Mutating an antibody Fv against an FHA domain-containing protein

The target is an FHA domain-containing protein from Hyphomicrobiales: MSNETKITRRGEASGSGEALDDISTQLIRDKSNQVIGKLTVVEGPGAGNSVNVYSGTNQIGRGNDMRIQVNFGDDTISRQQHAVITYDAKNLEVRIYDGGKPGGLWVNGNRITADQAVKFGDLIKLGETTLKLEQA

The starting Fv, numbered sequentially along each chain: VH: QVQLLQSGAELVRPGSSVKISCKASGYDILSARMHWVKQRPGQGLEWIGQILALAGMKHYNGNFRDKATLTADKSSSTAYMHLSSLTSEDSAVYFCARLGSYDKGRDYWGQGTLVTVSA VL: DIQMTQSPASLSVSVGETVTITCRASENIGNFLIWYQQKQGKSPQLLVYASSNPADGVPSRFSGSGSGTQYSLKINSLQSEDFGSYYCQHGYYSPSTFGAGTKLEIK

A model of the two together, with the target as the first chain:
């Protein structure tokens, strides 16, 4: 999954004037590949599949350049940054951020348009796909 | 106490550029969304875009995609908006804001920065 | 993109009257509707969020309502400090657009 082919701080170097869709290249990748949990599809396309959640910043989308790729056939999930999950190991906090995409983001059935803390066991819906956040 | 303090007024020539700063205090500028809003004299509010630097998110109104570039700097706790290729239509007051949302009962606005593009 | 149609563009009313300002979204925005008040020469201020929730410190004479695509701001028994401009905004997805505004003037 995480097969970076270049190692430079310019790997995120959409420094100025870059297209909005290059946001993923601007993220400072957390050097830890520590898996802190997983997202398991419990409803919608791809039910039963899981994807890892890592320490630091996790972009979620259908694109193969997302740290969390959810591409099991739900085209209402955006390719780029439909949502972002962060894990702050210092404070032991998981947060989810809405990507502002028309497909939407729900946490435990509630539409989210900003960000909030989430817990293991919470249900996260992107587009038509519902994922359960599970501890690793 | 959250406060947003913007840079002072700018008088600039057509075709030039300007960089407006918005210094935040009372919170971590990287972890909250910063919005930018334009208001021409006597006219309404126009949403320019937003940045959430921690998540690497930027969104722009299509009318500003080739006009505005949003950045933020944690060490100075300052957000920036760069406006390029200025014309008289860019003459306006520009606000930075930490806007209210569905679940927040408080917003914070900068005092505004007047940009005047003289012919 | 979602278009926000706000009406009326202006109102001329007297202190003590009741005013209703409306905002229509071009698609369902799920109560993610925000109202702002702006006094001349000042920054906007949050008035109502999530369609009907008053912001901190907002007087009870202000009330928001609506759902789906249709939203209203009602101001009961206007006070002299209520004159100024009012804007709706949706927060449903990006871009987050404003209505054109309503200027509320003393008759």
């Amino acid at each position: 999954m995480s097969n970076e082919t270049k190692i430079t701080r310019r790997g995120e170097a959409s420094g100025s004037g870059e297209a909005l869709d290059d946001i993923s290249t601007q993220l400072i990748r957390d050097k830890s590949n520590q898996v802190i949990g997983k997202l398991t599809v419990v409803e919608g396309p791809g039910a039963g599949n899981s994807v890892n959640v890592y320490s630091g910043t996790n972009q979620i989308g259908r694109g193969n350049d997302m740290r969390i790729q959810v591409n099991f056939g739900d085209d209402t999930i955006s390719r780029q940054q439909h949502a972002v999950i962060t894990y702050d190991a210092k404070n032991l906090e998981v947060r989810i951020y809405d990507g502002g995409k028309p497909g939407g983001l729900w946490v435990n059935g509630n539409r989210i348009t900003a960000d909030q803390a989430v817990k293991f066991g919470d249900l996260i819906k992107l587009g038509e796909t519902t994922l359960k956040l599970e501890q690793a | 106490q959250v406060q947003l303090l913007q840079s002072g007024a700018e008088l600039v020539r057509p075709g030039s550029s300007v960089k407006i700063s918005c210094k935040a205090s009372g919170y971590d500028i990287l972890s909250a969304r910063m919005h930018w809003v334009k208001q021409r004299p006597g006219q309404g509010l126009e949403w320019i875009g937003q940045i959430l630097a921690l998540a690497g998110m930027k969104h722009y109104n299509g009318n500003f995609r080739d006009k505005a570039t949003l950045t933020a700097d944690k060490s100075s706790s300052t957000a920036y908006m760069h406006l390029s290729s200025l014309t008289s239509e860019d003459s306006a007051v520009y606000f930075c804001a930490r806007l209210g949302s569905y679940d927040k009962g408080r917003d914070y606005w900068g005092q505004g920065t007047l940009v005047t593009v003289s012919a | 993109d979602i278009q926000m149609t706000q009406s009326p563009a202006s109102l001329s009313v007297s202190v003590g009257e009741t005013v209703t300002i409306t905002c229509r979204a071009s698609e369902n925005i799920g109560n993610f509707l925000i109202w702002y008040q702006q006094k001349q020469g000042k920054s906007p201020q949050l008035l109502v969020y999530a369609s009907s929730n008053p912001a901190d410190g907002v007087p009870s004479r202000f009330s928001g309502s609506g759902s789906g695509t249709q939203y209203s701001l009602k101001i009961n028994s206007l006070q002299s400090e209520d004159f100024g401009s009012y804007y709706c905004q949706h927060g449903y997805y990006s871009p987050s657009t404003f209505g054109a505004g309503t200027k509320l003037e003393i008759k």

All structures and outcomes here are computed rather than measured, with each effect resting on how a structure prediction model rates the interface.

Q: Heavy A55 rests against target V84, light Y92 lies against target R111 and hydrogen-bonds to it through its own backbone, and light S94 shares a backbone hydrogen bond with target G100. What does heavy A55->Y / light Y92->F / light S94->F do?

A: It is predicted to diminish binding greatly, and no reliable pose emerges. Aromatic rings replacing two small side chains may crowd the interface, though no mutation can be blamed individually.

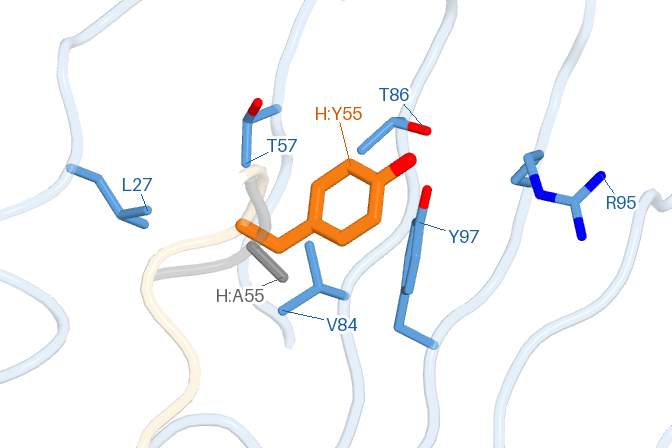
Heavy A55->Y is overlaid on the parent pose near target V84 and Y97, with the old side chain gray, the new one orange and target residues blue. The close-ups each come from a single predicted structure, whose polar contacts are dashed; the text follows the consensus of the predictions, so the two can differ.

Q: How does light Y92->R / light S94->R fare, replacing the partners of target R111 and G100?

A: This variant is expected to be a much weaker binder. Its placement is uncertain, but added positive charge near target R111 and K101 could be repulsive.

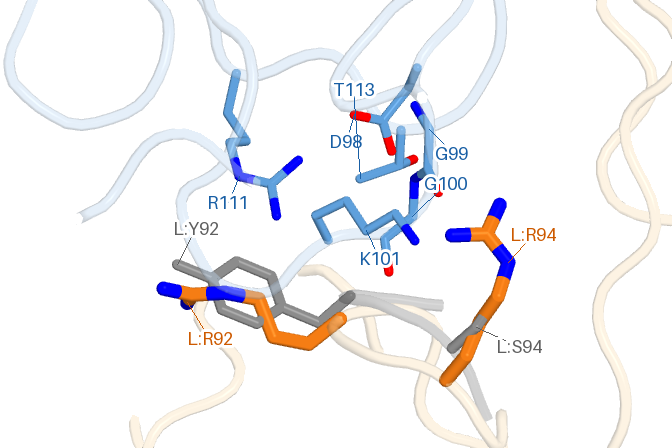
Light Y92->R / light S94->R is overlaid on the parent pose near target G100, K101 and R111.

Q: Heavy G56 grazes target I23, L27 and Q81, heavy S101 grazes target A114, and light Y92 meets target R111. What follows from heavy G56->P / heavy S101->I / light Y92->Q?

A: The variant underperforms badly in silico and finds no dependable pose. Proline may forbid a loop shape that glycine allows, although either accompanying mutation could also matter.

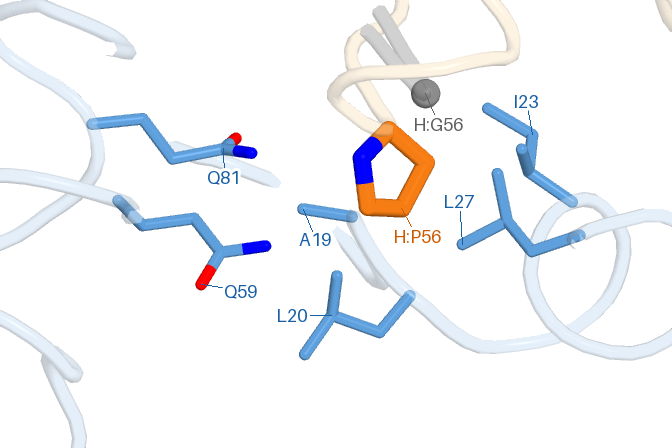
Heavy G56->P is shown with target I23, L27 and Q81.

Q: Heavy L54 brushes target L27, T57 and Y97, while light Y92 leans on target R111. What about heavy L54->Q / light Y92->W?

A: Predicted binding falls sharply. Light W92 keeps the contacts with target R111 and heavy Q54 brushes only target Y97, but the Fv adopts a different pose. The local contacts hardly explain so large a loss.

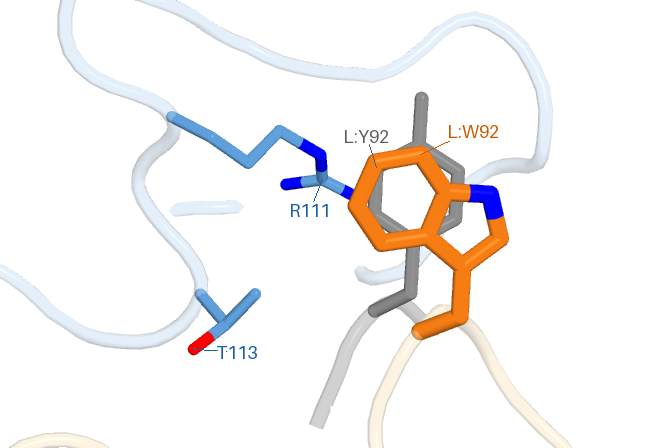
Light Y92->W appears beside target R111 and T113.

Q: Light F32 sits against target R111 and T113. What is the effect of adding a hydroxyl with light F32->Y?

A: The variant is expected to be a weaker binder. Tyrosine meets the same residues, but the pose shifts, suggesting that the hydroxyl is awkward to accommodate here.

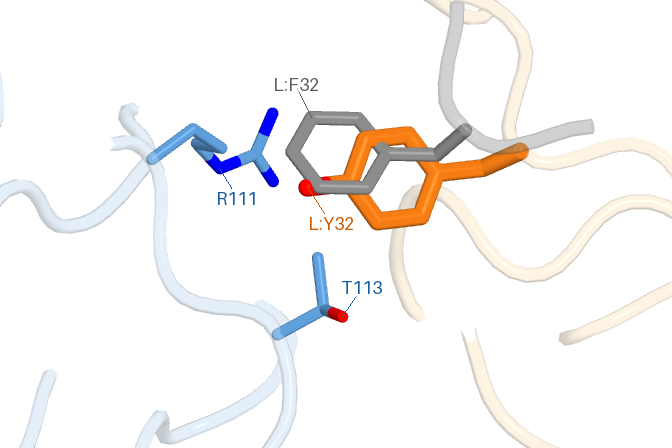
Light F32->Y is shown with target R111 and T113.

Q: Heavy L54 and G56 both skim target L27, among other residues, and light Y92 contacts target R111. How does heavy L54->F / heavy G56->R / light Y92->K compare with the parent sequence?

A: It underperforms by a wide margin in silico, with no trustworthy pose. Extra bulk in CDR-H2 and a lysine near target R111 are both plausible causes.

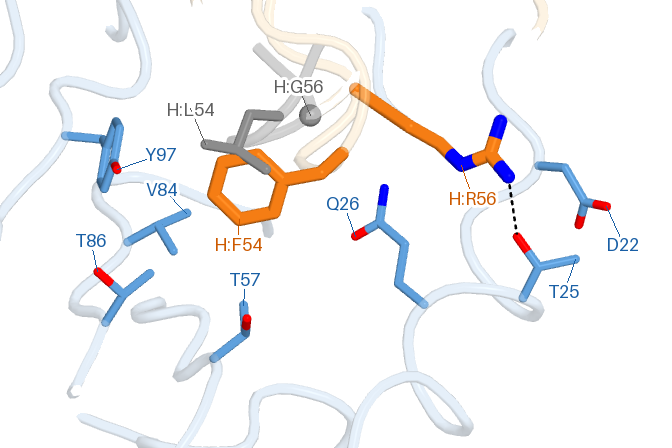
Heavy L54->F / heavy G56->R is shown with target D22, Q26, V84 and Y97.

Q: Heavy L52 lies against target Y97, and heavy K58 against target I23. What happens with heavy L52->R / heavy K58->A?

A: The pair is predicted to diminish binding severely, leaving the pose unresolved. Arginine may suit the aromatic surface less well than leucine, and alanine probably cannot reach as far as lysine.

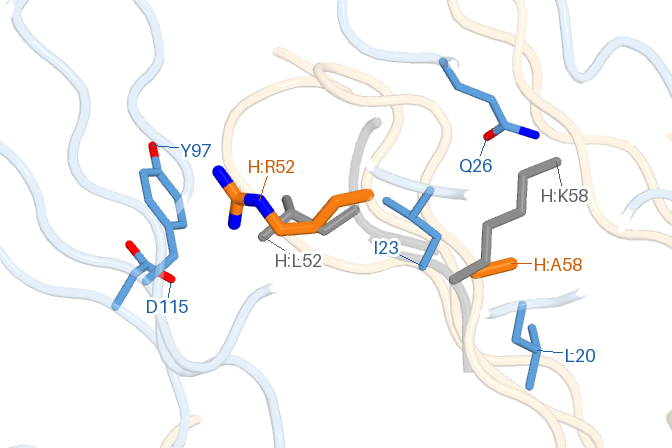
Heavy L52->R / heavy K58->A is overlaid on the parent pose near target I23 and Y97.

Q: Heavy L54 lightly contacts target L27, T57 and Y97, light F32 presses on target R111 and T113, and light G91 just reaches that threonine. What does heavy L54->V / light F32->D / light G91->A give?

A: A far weaker binder is expected, and the Fv cannot be placed reliably. Aspartate might seem a natural partner for target R111, but it sacrifices a broad aromatic face. That is one possible cause among these mutations.

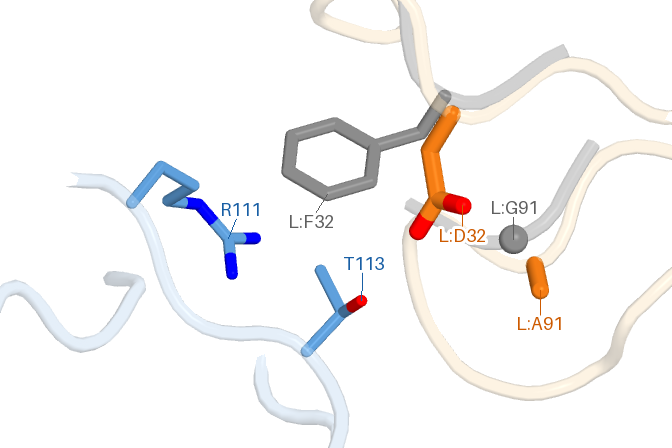
Light F32->D / light G91->A is overlaid on the parent pose near target R111 and T113.

Q: Heavy L54 and G56 make glancing contacts around target L27, and the light Y92 backbone bonds to target R111. How does heavy L54->K / heavy G56->S / light Y92->P perform?

A: In silico it underperforms heavily, without a convincing pose. Proline restricts the backbone and lacks an amide hydrogen, so it could disrupt CDR-L3, though the heavy mutations may contribute.

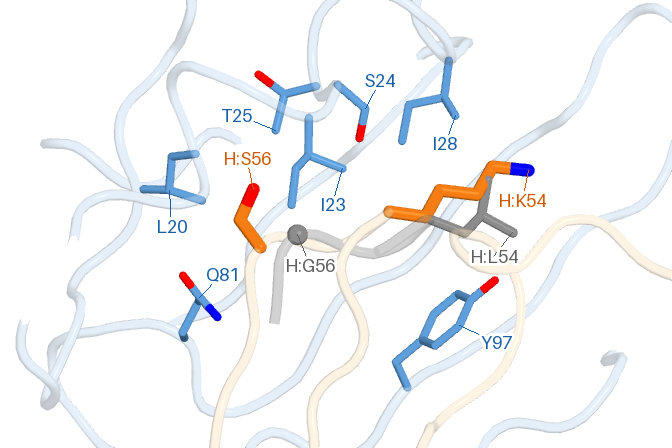
Heavy L54->K / heavy G56->S is shown with target I23, Q81 and Y97.

Q: Heavy K58 touches target I23, whereas heavy K104 has no consistent target partner. What comes of heavy K58->L / heavy K104->S?

A: The pair is predicted to boost binding, and this variant becomes the parent sequence. In a shifted pose, heavy L58 meets target I7 and T8, while heavy S104 still lacks a steady partner. Heavy I51 also reaches target I7, and salt bridges join heavy K19 to target E4 and heavy R33 to target D115. Nonpolar contact around target I7 may help, as may the reduced positive charge, but the two mutations cannot be separated.

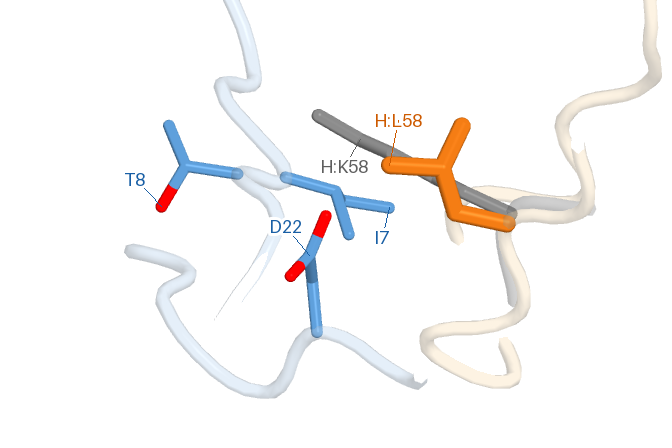
Heavy K58->L is shown with target I7, T8 and D22, with the old binder overlaid on the new pose.

Q: Heavy L52 contacts target Y97, and the backbones of light Y92 and S94 bond to target R111 and G100, respectively. What does heavy L52->A / light Y92->W / light S94->A do?

A: It is expected to make a much weaker binder. Both backbone bonds survive, but heavy A52 scarcely reaches target Y97. The pose shifts, the salt bridges to target E4 and D115 disappear, and heavy R33 no longer rests on target A114. Shortening the leucine may remove needed support, although light W92 also featured in an earlier large loss.

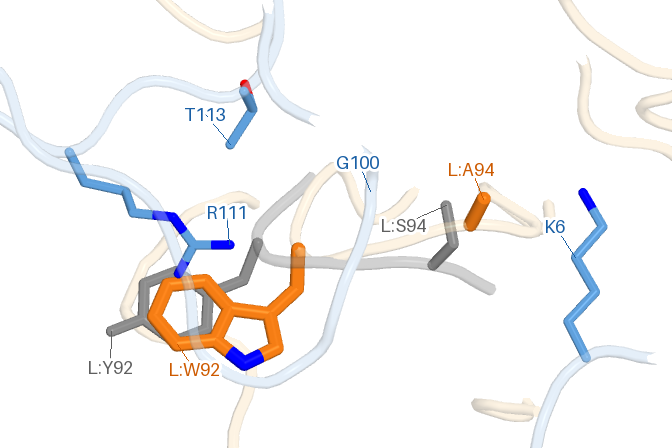
Light Y92->W / light S94->A is shown with target G100, R111 and T113.

Q: Heavy R33 hydrogen-bonds to the backbones of target D98 and A114, lies against the latter and forms a salt bridge with target D115. How does heavy R33->Y fare?

A: This mutation is predicted to diminish binding greatly. Of those contacts, tyrosine keeps only the bond to target D98. As the pose shifts, heavy A55 and M57 leave target Y97 and heavy G56 loses a backbone bond to target Q81, which heavy M57 now touches. Arginine's charged tip, with its several hydrogen-bond donors, probably ties this region together as one hydroxyl cannot.

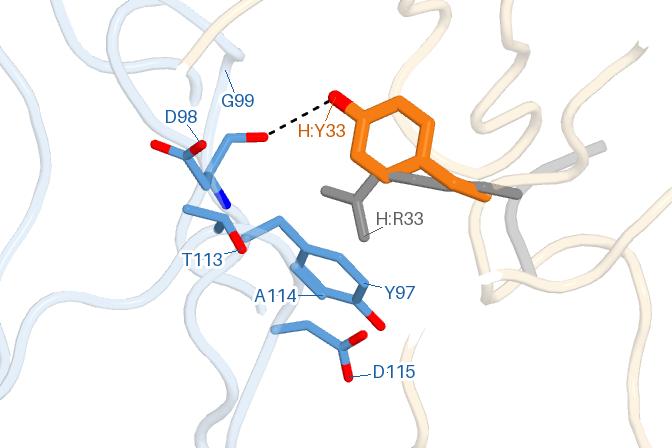
Heavy R33->Y is shown with target D98, A114 and D115.

Q: Heavy M57 lies across target V84, Y97, D98 and G99. What results from heavy M57->L?

A: The variant outperforms the parent sequence in silico and replaces it. Leucine contacts target Q81, V84 and G99, and its branched, less flexible side chain may fit this patch better. Heavy R33 loses its salt bridge to target D115, which suggests that bridge is dispensable.

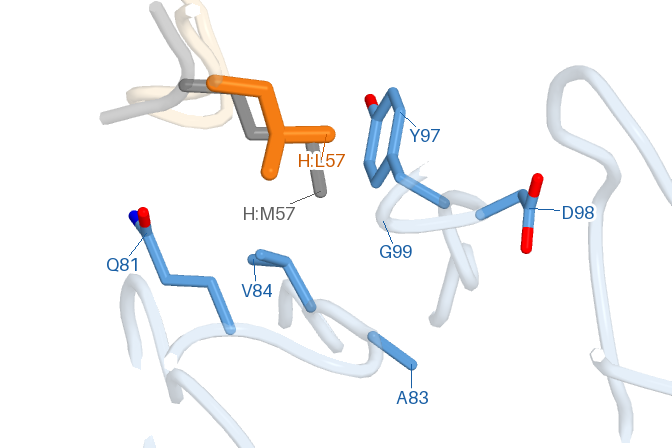
Heavy M57->L is shown with target Q81, V84, Y97 and G99.

Q: Light Y93 rests on target K101 and P102. What is the effect of light Y93->R?

A: A far weaker binder is expected, with no reliable pose. The ring probably suits the nonpolar surfaces of the proline and the lysine stem, whereas arginine would bring like charges together.

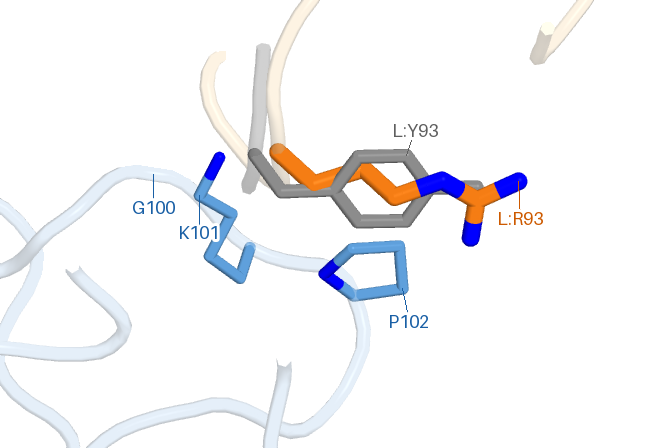
Light Y93->R is overlaid on the parent pose near target K101 and P102.

Q: Heavy A55 contacts target V84 and Y97, while heavy Y102 and light G91 each graze target T113. How does heavy A55->V / heavy Y102->G / light G91->S compare?

A: It is predicted to boost binding, and all three mutations are kept. Heavy V55 retains both partners, light S91 still grazes target T113, and heavy G102 makes no lasting contact. The pose shifts, parting heavy I51 from target I7 and breaking a backbone bond from heavy R65 to target R9. Valine may fill the hydrophobic patch more fully, but the contacts do not establish which mutation helps.

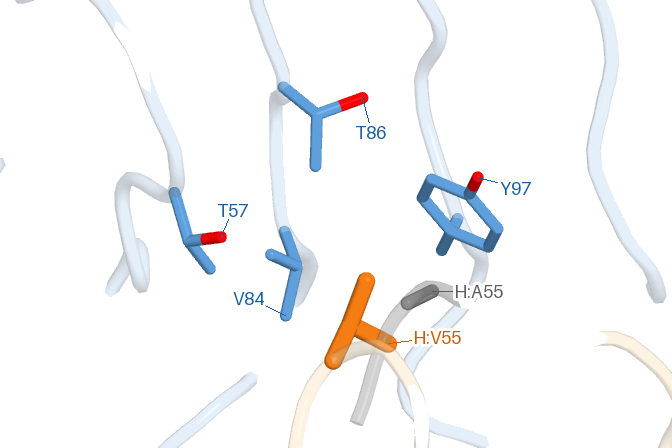
Heavy A55->V is shown with target T57, V84, T86 and Y97.

The best design carries heavy A55->V / heavy M57->L / heavy K58->L / heavy Y102->G / heavy K104->S / light G91->S. Its interface is modelled with confidence, and it is expected to be a much stronger binder than the starting Fv.

Its sequence: VH: QVQLLQSGAELVRPGSSVKISCKASGYDILSARMHWVKQRPGQGLEWIGQILALVGLLHYNGNFRDKATLTADKSSSTAYMHLSSLTSEDSAVYFCARLGSGDSGRDYWGQGTLVTVSA VL: DIQMTQSPASLSVSVGETVTITCRASENIGNFLIWYQQKQGKSPQLLVYASSNPADGVPSRFSGSGSGTQYSLKINSLQSEDFGSYYCQHSYYSPSTFGAGTKLEIK

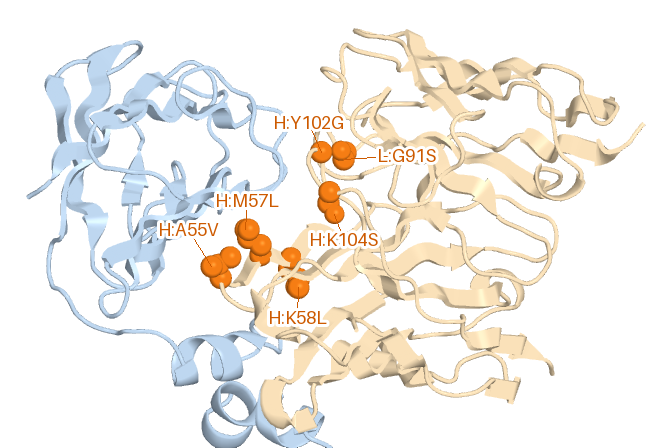
The whole final complex is shown with the target pale blue, the binder pale orange and side chains that differ from the start as orange spheres.

The predictions favor moderately sized aliphatic side chains in CDR-H2, where heavy L52, V55 and L57 cover the patch around target V84 and Y97. Of these, only heavy L57 is supported by a single-mutation variant. They also favor arginine at heavy 33, bonding to the backbones of target D98 and A114. Further hydrogen bonds link heavy G56 to target Q81 and heavy H59 to target G99, while heavy framework residues K19, T71 and Y80 gather around target E4. Uncharged residues at heavy 58 and 104 are favored as a pair.

On the light chain, the preference is for aromatic rings: light F32 against target R111 and T113, light Y92 against target R111, and light Y93 against target K101 and P102. Beside them, small light S94 bonds to the backbone of target G100.

The clearest choices to avoid are tyrosine at heavy 33, arginine at light 93 and, less severely, tyrosine at light 32. Every variant altering heavy L52, L54 or G56, or light Y92 or S94, also underperforms greatly in silico, but each carries several mutations, so the case for preserving any one of those residues is less certain.